# Side-chain changes in a minibinder against hydrogenase maturation protease

The target was hydrogenase maturation protease: MVMVKLNLKMKVYVFGNQDLPQDNLAFQVADKLQNKIKGVEFTTVKLNEDLPFTDEKQVVILDTVEGIKKVEIIDENDLDKLTLSPKTSVHDFDLGFQLKYLKKLDKLQKVTIIGLPPKGEINYFLIQSILRKLVAQDMQGS

The starting minibinder: NSYENVVLSESDVEKLLIVMKKFEGSLKDKGNYKFLVSRLKSESGVERVETFGEFLANLADELDLVKVFESLQELGISQEVIEALFEAAFEN

Computed backbone of the complex, before any changes:
């Protein structure tokens, strides 16, 4: 029996450290949205290993971004925003650097980073809307 | 559909038209702009919510969803109405 691809979900890569209150916001958001959006699976990425993104047509990332005041979308052409405040946690400087490196090697296609403000209210409704649009595009583009 | 009970005031409709003009260049198919504007002006009730939802769904870039959300807030459209518009776009 051949398994049907209809069971595939769009991966949303969650960055941060679950054990650090100052760096676990993306995991809090992912936990609150888990199973509320059809076709989305939140996946943790280990920052000390090679990033798994090189063969994916679209990479969706959920990460806390220092210096923003509200939810922002960062794409592959605006990666400098991830490194504007390098005094942040280790994962912040590592992600921006690694993505720029992959882009320079032509190993990075479309990237959508849902940037979370480290302080203030999180707009869960807007994040849900963004993810639903991305899922619709991913299923149609596949 | 949870947005079926949302009522758009004529002030809300004028603000939606402002936003549609601001983002007309961001549509996947720019020909839809005139069509959707005409429908928004001629319809009533929930159909207006659904017409703006169609405008949102036809934006080419996810970056513009954030900008539209902000523009609606700046124009003073209530959170209840904004959420209904986005539900109409993505929950059907």
């Amino acid at each position: 029996m051949v398994m049907v691809k209809l069971n595939l979900k769009m991966k949303v890569y969650v960055f941060g450290n679950q054990d650090l209150p100052q760096d676990n916001l993306a995991f809090q958001v992912a936990d609150k949205l888990q199973n509320k959006i059809k076709g989305v699976e939140f996946t943790t990425v280990k920052l000390n290993e090679d990033l798994p993104f090189t063969d994916e047509k679209q990479v969706v990332i959920l990460d806390t971004v220092e210096g923003i005041k509200k939810v922002e979308i960062i794409d592959e052409n605006d990666l400098d925003k991830l490194t504007l405040s390098p005094k942040t946690s280790v994962h912040d400087f590592d992600l921006g650097f690694q993505l720029k490196y992959l882009k320079k090697l032509d190993k990075l296609q479309k990237v959508t980073i849902i940037g979370l403000p480290p302080k203030g209210e999180i707009n869960y409704f807007l994040i849900q809307s963004i993810l639903r649009k991305l899922v619709a595009q991913d299923m149609q583009g596949s | 559909n949870s947005y079926e009970n949302v009522v758009l005031s004529e002030s809300d409709v004028e603000k939606l038209l402002i936003v549609m003009k601001k983002f007309e260049g961001s549509l996947k198919d720019k020909g839809n702009y005139k069509f959707l504007v005409s429908r928004l002006k001629s319809e009533s009730g929930v159909e207006r919510v659904e017409t703006f939802g169609e405008f949102l769904a036809n934006l080419a870039d996810e970056l513009d969803l954030v900008k539209v959300f902000e523009s609606l807030q700046e124009l003073g459209i209530s959170q209840e109405v904004i959420e209904a518009l986005f539900e109409a776009a993505f929950e059907n």

All structures and binding outcomes described here were predicted by computation, and none was measured.

## Candidate 1: F86→W

In the starting design, which served as the first parent, F86 of helix 5 rested against target F125. Assessment of F86→W suggested much poorer binding. The variant could not be placed reliably on the target, possibly because the larger indole did not fit where the phenyl ring had.

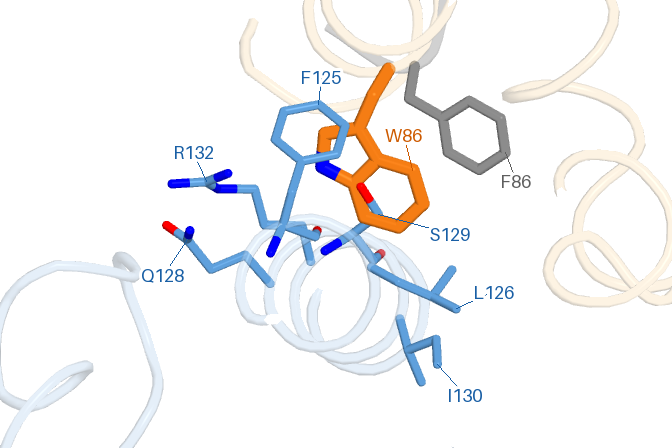
F86→W overlaid on the parent's pose, with the old side chain gray, the new one orange and target residues, including F125 and S129, blue. Each close-up shows one of several predicted models, with close polar atoms joined by dashes; the text counts only contacts that most of the models share.

## Candidate 2: L65→M

L65, in binder helix 4, lay against target I130 and K133. L65→M was predicted to make a poorer binder than the parent. Its bound position was uncertain, but flexible methionine may have filled this space less well than branched leucine.

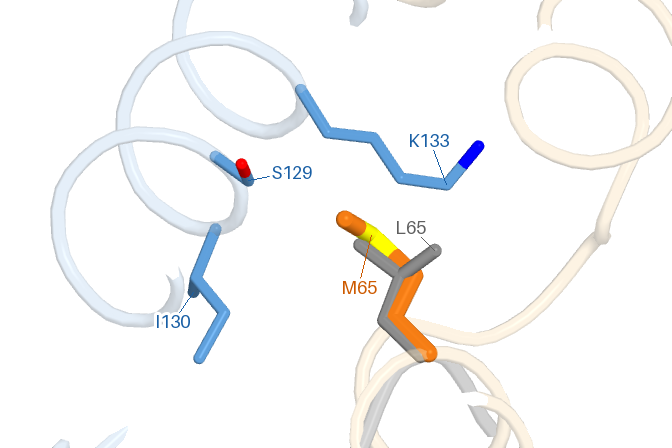
L65→M beside target S129, I130 and K133.

## Candidate 3: E87→D

E87, in binder helix 5, only grazed target F125. With E87→D introduced, predicted affinity rose sharply, and this candidate became the parent. D87 packed against F125, and binder F69 now reached that ring too. Shortening the side chain while keeping its charge may have let both helices settle closer around F125.

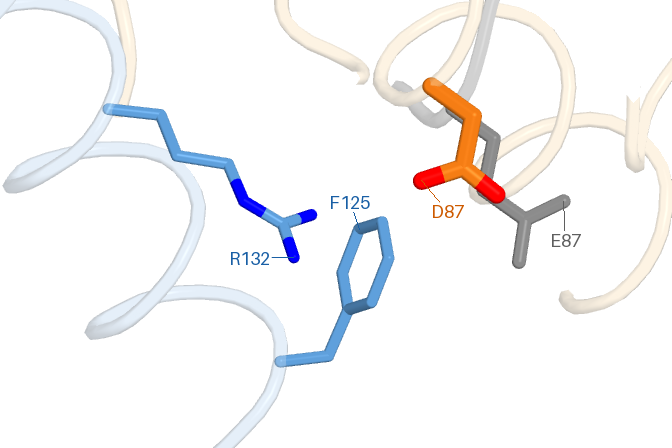
E87→D with target F125 and R132.

## Candidate 4: E83→R

Binder E83, a turn earlier in helix 5, also leaned on target F125. With E83→R, the binder was expected to bind far less avidly. No dependable complex emerged. The longer side chain, the reversed charge or both may have disturbed the fit around the ring.

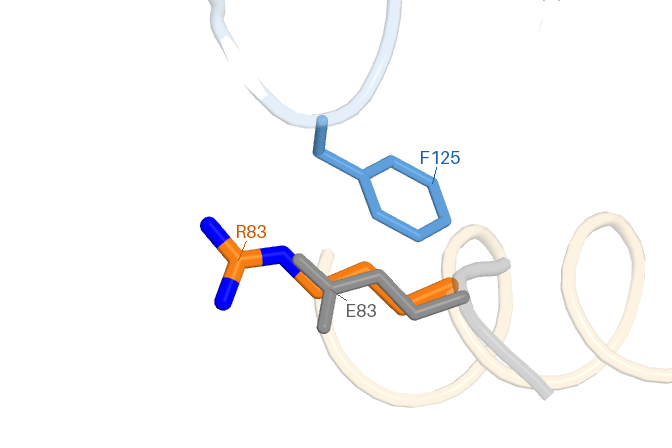
E83→R next to target F125.

## Candidate 5: L59→Q/E62→W

Binder loop residue L59 made a backbone hydrogen bond to target K133. E62, in helix 4, formed a salt bridge with target K110, hydrogen-bonded to Q137 and touched I130 and L134. The computed affinity of L59→Q/E62→W was far below the parent's, and its placement was unreliable. Tryptophan may have been too bulky, although the effects of the two changes could not be separated.

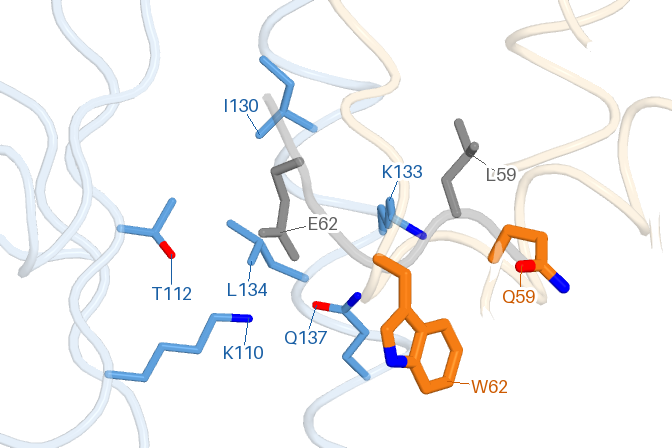
L59→Q/E62→W overlaid on the parent's pose, near target K110, K133, L134 and Q137.

## Candidate 6: A57→S/L65→E

A57, in binder helix 3, had a backbone hydrogen bond with target K133, while binder L65 contacted S129, I130 and K133. Modelling A57→S/L65→E pointed to much weaker binding and gave no trustworthy arrangement. Burying a carboxylate beside I130 could have been costly, though the serine may also have contributed.

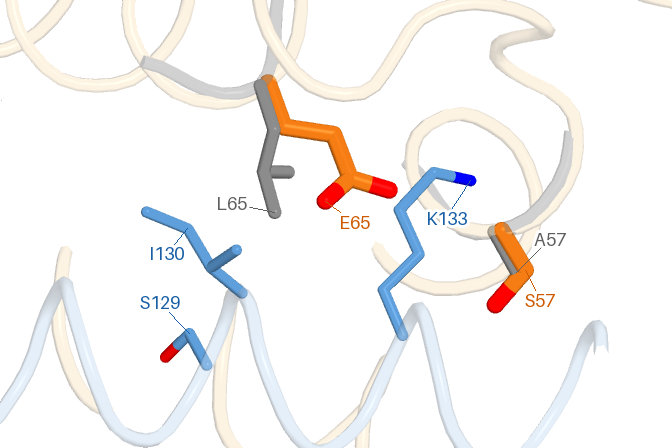
A57→S/L65→E superimposed on the parent's pose, with target S129, I130 and K133.

## Candidate 7: E62→L/V66→F

In binder helix 4, E62 paired with target K110, and V66 nestled among target I73, L126 and I130. E62→L/V66→F was predicted to give a far poorer binder than the parent. The new contacts could not be established. One possibility was that phenylalanine overfilled a hydrophobic hollow suited to valine, but neither change was tried alone.

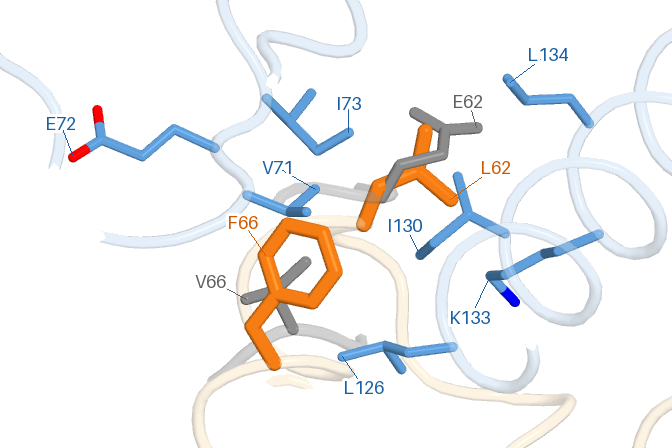
E62→L/V66→F among target I73, L126, I130 and L134.

## Candidate 8: E62→D

Binder E62 reached target K110, I130, L134 and Q137. When E62→D shortened it, modelled affinity fell. D62 kept L134 and Q137 but left I130, and its salt bridge moved to target K133. Binder A57 lost its backbone hydrogen bond to that lysine. These losses may have outweighed any relief from binder K28 no longer lying near the positive charge of K133.

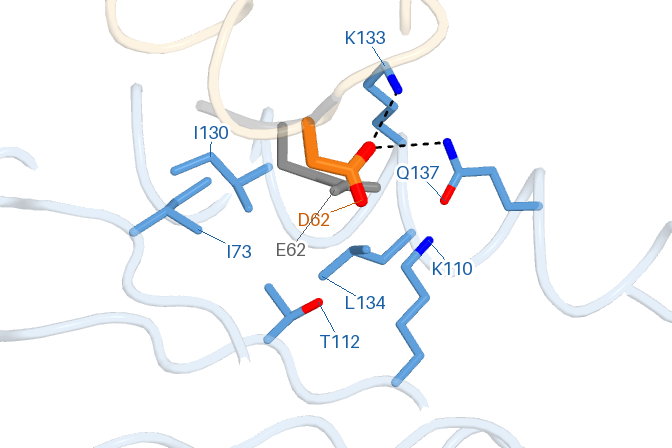
E62→D with target K110, K133, L134 and Q137.

## Candidate 9: E83→L

E83→L put a hydrophobic side chain where the binder's glutamate met target F125. The variant was expected to bind much less avidly, and no clear binding mode was found. Leucine often suits an aromatic neighbor, so the parent's contacts did not explain the loss.

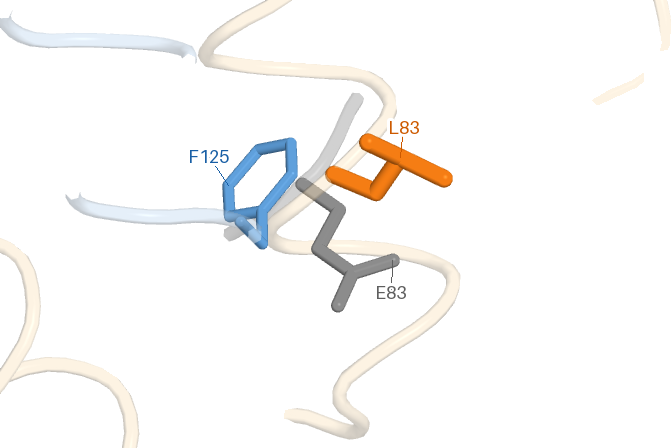
E83→L beside target F125.

## Candidate 10: F90→N

F90, in binder helix 5, lay across target S129, R132 and K133. The F90→N variant's predicted affinity was much lower than the parent's, and its docking was uncertain. A phenyl ring can cover the nonpolar stems of arginine and lysine, which small, polar asparagine probably could not do.

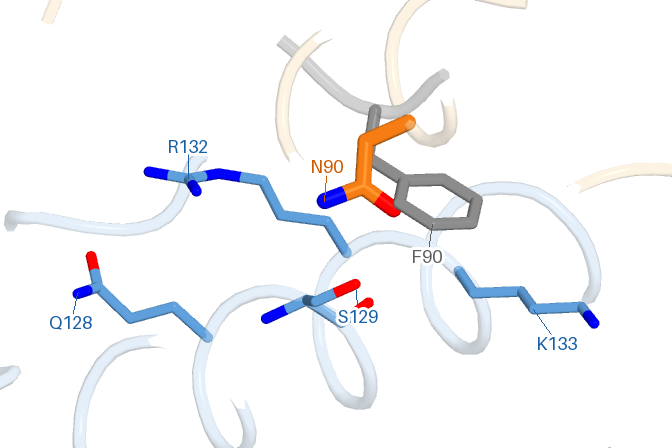
F90→N facing target S129, R132 and K133.

## Candidate 11: F69→Y/N92→D

F69, in binder helix 4, touched target F125 and L126, while the binder's terminal N92 had no lasting partner. Evaluating F69→Y/N92→D suggested better binding, and both changes joined E87→D in the parent. Y69 stayed against L126 and hydrogen-bonded to target N123, although it no longer packed against F125. D92 merely brushed target K38. The added hydroxyl seemed the likelier source of the gain, but neither change was isolated.

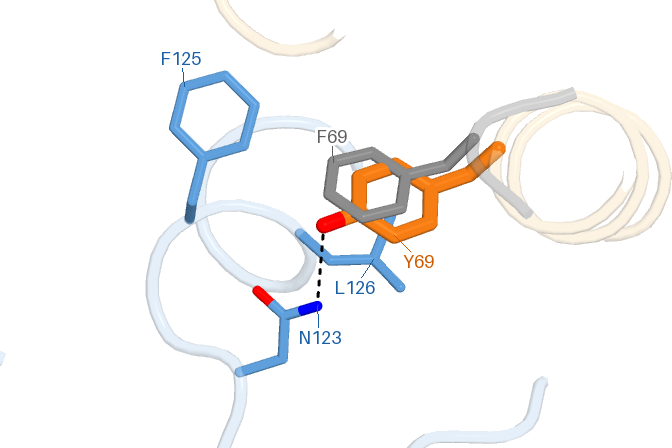
F69→Y with target N123, F125 and L126.

## Candidate 12: L56→Y/E83→L

L56, in binder helix 3, made only glancing contact with target K133, and binder E83 rested on target F125. L56→Y/E83→L was computed to be a far poorer binder than the new parent, with no credible bound structure. E83→L had already fared badly alone and may have accounted for the drop, leaving the tyrosine's effect unknown.

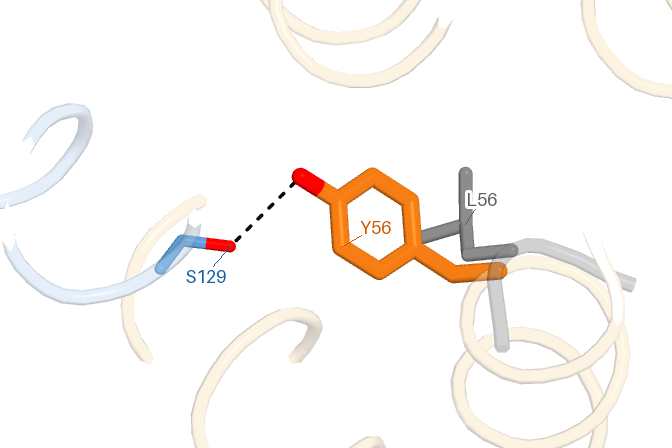
L56→Y near target S129.

## Candidate 13: K28→S/Y69→H

Binder loop residue K28 sat near target K133, another positive charge, while binder Y69 engaged target N123 and L126. With K28→S/Y69→H in place, predicted affinity fell steeply. S28 made no persistent contact, and H69 kept L126 but lacked the hydrogen bond to N123. Histidine may have been too short to reach it. Whatever removing the lysine contributed, it did not rescue the pair.

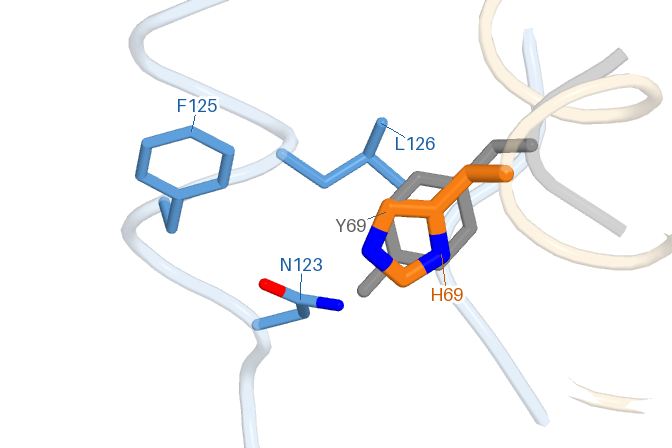
Y69→H beside target N123, F125 and L126.

## Candidate 14: E62→K

In this parent, E62 formed a salt bridge with target K110, hydrogen-bonded to T112 and lay against T112 and L134. With E62→K, the binder was predicted to hold the target far less avidly. K62 retained the T112 and L134 contacts and added target I73, while binder K28 gained a hydrogen bond to target Q140. The salt bridge was gone, however, and a long, positive side chain was probably unfavorable near target K110 and K133.

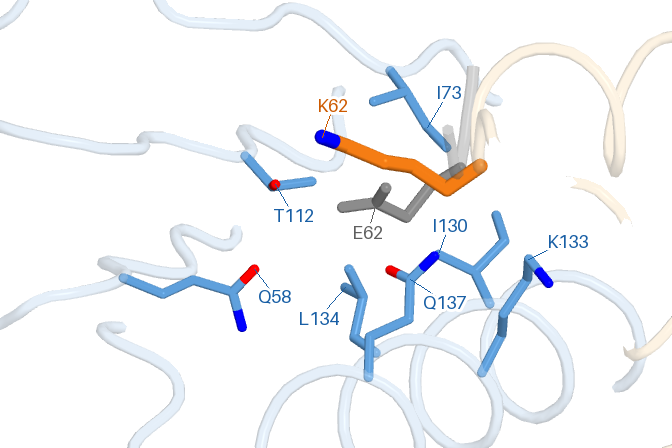
E62→K among target I73, T112, K133 and L134.

## Candidate 15: E83→D/F86→Y

Binder E83 and F86 both met target F125 from helix 5. The modelled affinity of E83→D/F86→Y was far lower than the parent's, and the complex was poorly defined. Although both changes were conservative, either a shorter acid or an extra hydroxyl may have upset a close fit around F125.

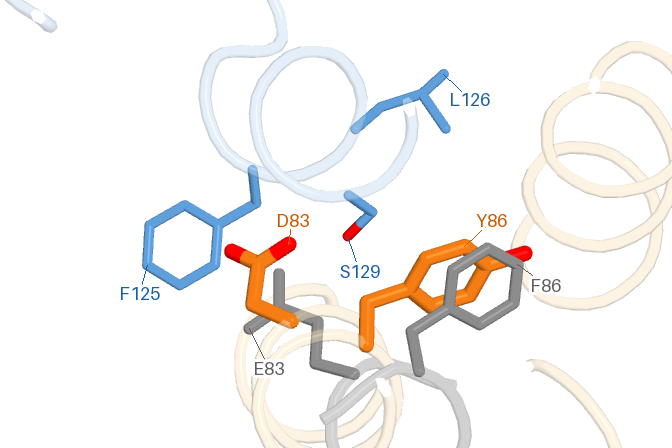
E83→D/F86→Y with target F125, L126 and S129.

## Candidate 16: F90→E

Binder F90 covered target S129, R132 and K133. The calculation for F90→E suggested much poorer binding and left the binder without a reliable position. Glutamate might have paired with the two basic residues, but, as with asparagine, losing the broad nonpolar ring appeared to matter more.

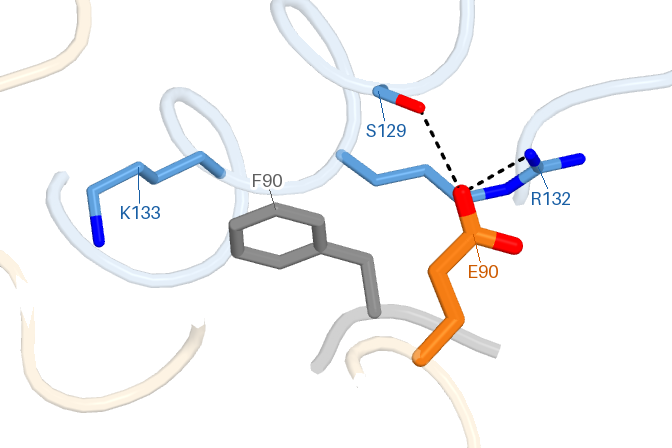
F90→E beside target S129, R132 and K133.

## Candidate 17: E62→V

E62→V removed the binder carboxylate that bonded with target K110 and T112, next to L134. The result was predicted to be a better binder and became the parent. V62 packed against target I130, K133 and L134, and binder K28 gained a hydrogen bond to target Q140. Meanwhile, binder L65 lost contact with target I130, and binder F90 with target S129. A compact hydrophobic side chain seated on the target helix apparently more than repaid the lost interactions.

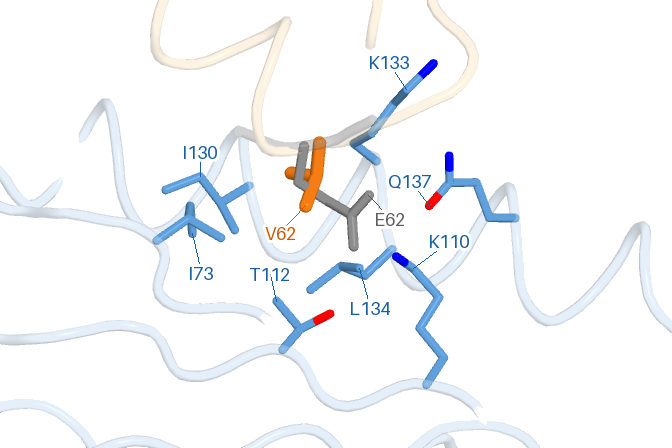
E62→V with target K110, I130, K133 and L134.

## Candidate 18: V62→Y

Binder V62 sat against target I130, K133 and L134. Once V62→Y was introduced, computed affinity dropped greatly. Y62 kept K133 and L134 and reached target I73 and T112, hydrogen-bonding to the latter, but it left I130. Binder Y69 gained packing against target N123, and binder D87 a salt bridge with target R132, whereas binder V66 lost I73. The large ring may have displaced helix 4 from a snug fit, at a cost the added contacts did not cover.

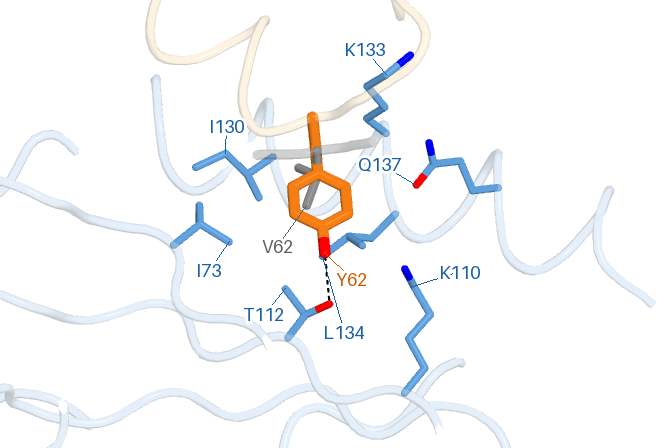
V62→Y among target I73, T112, K133 and L134.

## E62→V/F69→Y/E87→D/N92→D

Candidate 17 was the best design overall. It carried these four changes, had a confidently modelled interface and was predicted to bind far better than the starting design.

Its sequence: NSYENVVLSESDVEKLLIVMKKFEGSLKDKGNYKFLVSRLKSESGVERVETFGEFLANLADVLDLVKVYESLQELGISQEVIEALFDAAFED

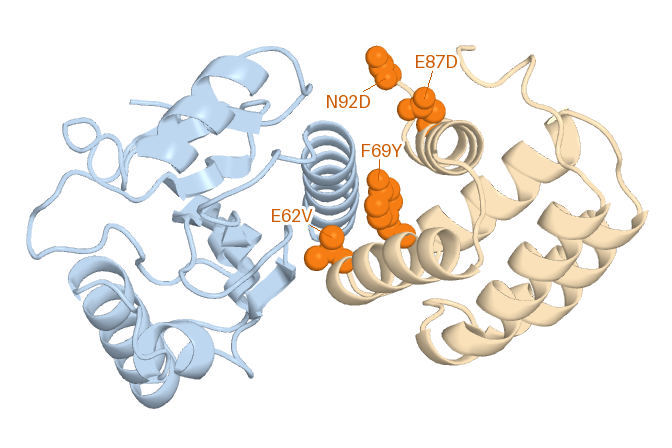
The whole final complex, with the target pale blue, the binder pale orange and the side chains of E62→V/F69→Y/E87→D/N92→D as orange spheres.

## What the predictions favored for this target

The predictions favored compact, branched hydrophobic side chains along binder helix 4, where V62, L63, L65 and V66 together covered target I73, L126, I130, K133 and L134. At position 62, valine outranked glutamate despite giving up a salt bridge, while aspartate, lysine and tyrosine each lowered predicted affinity. Methionine was a poorer choice than leucine at 65.

On binder helix 5, the preferred set was E83, F86 and the short acid D87 around target F125, with the ring of F90 across target R132 and K133. The substitutions to avoid were arginine or leucine at 83, tryptophan at 86, and asparagine or glutamate at 90.

Polar contacts bordered this core. Binder Y69, favored in combination with D92, hydrogen-bonded to target N123. Binder E70 paired with target K70, and binder K28 bonded to target Q140. Backbone hydrogen bonds tied binder L56, A57 and L59 to target K133, and binder A60 to target Q137. Overall, the predictions favored keeping this polar rim around a closely fitted core, and avoiding extra bulk within it even where a larger side chain offered new contacts.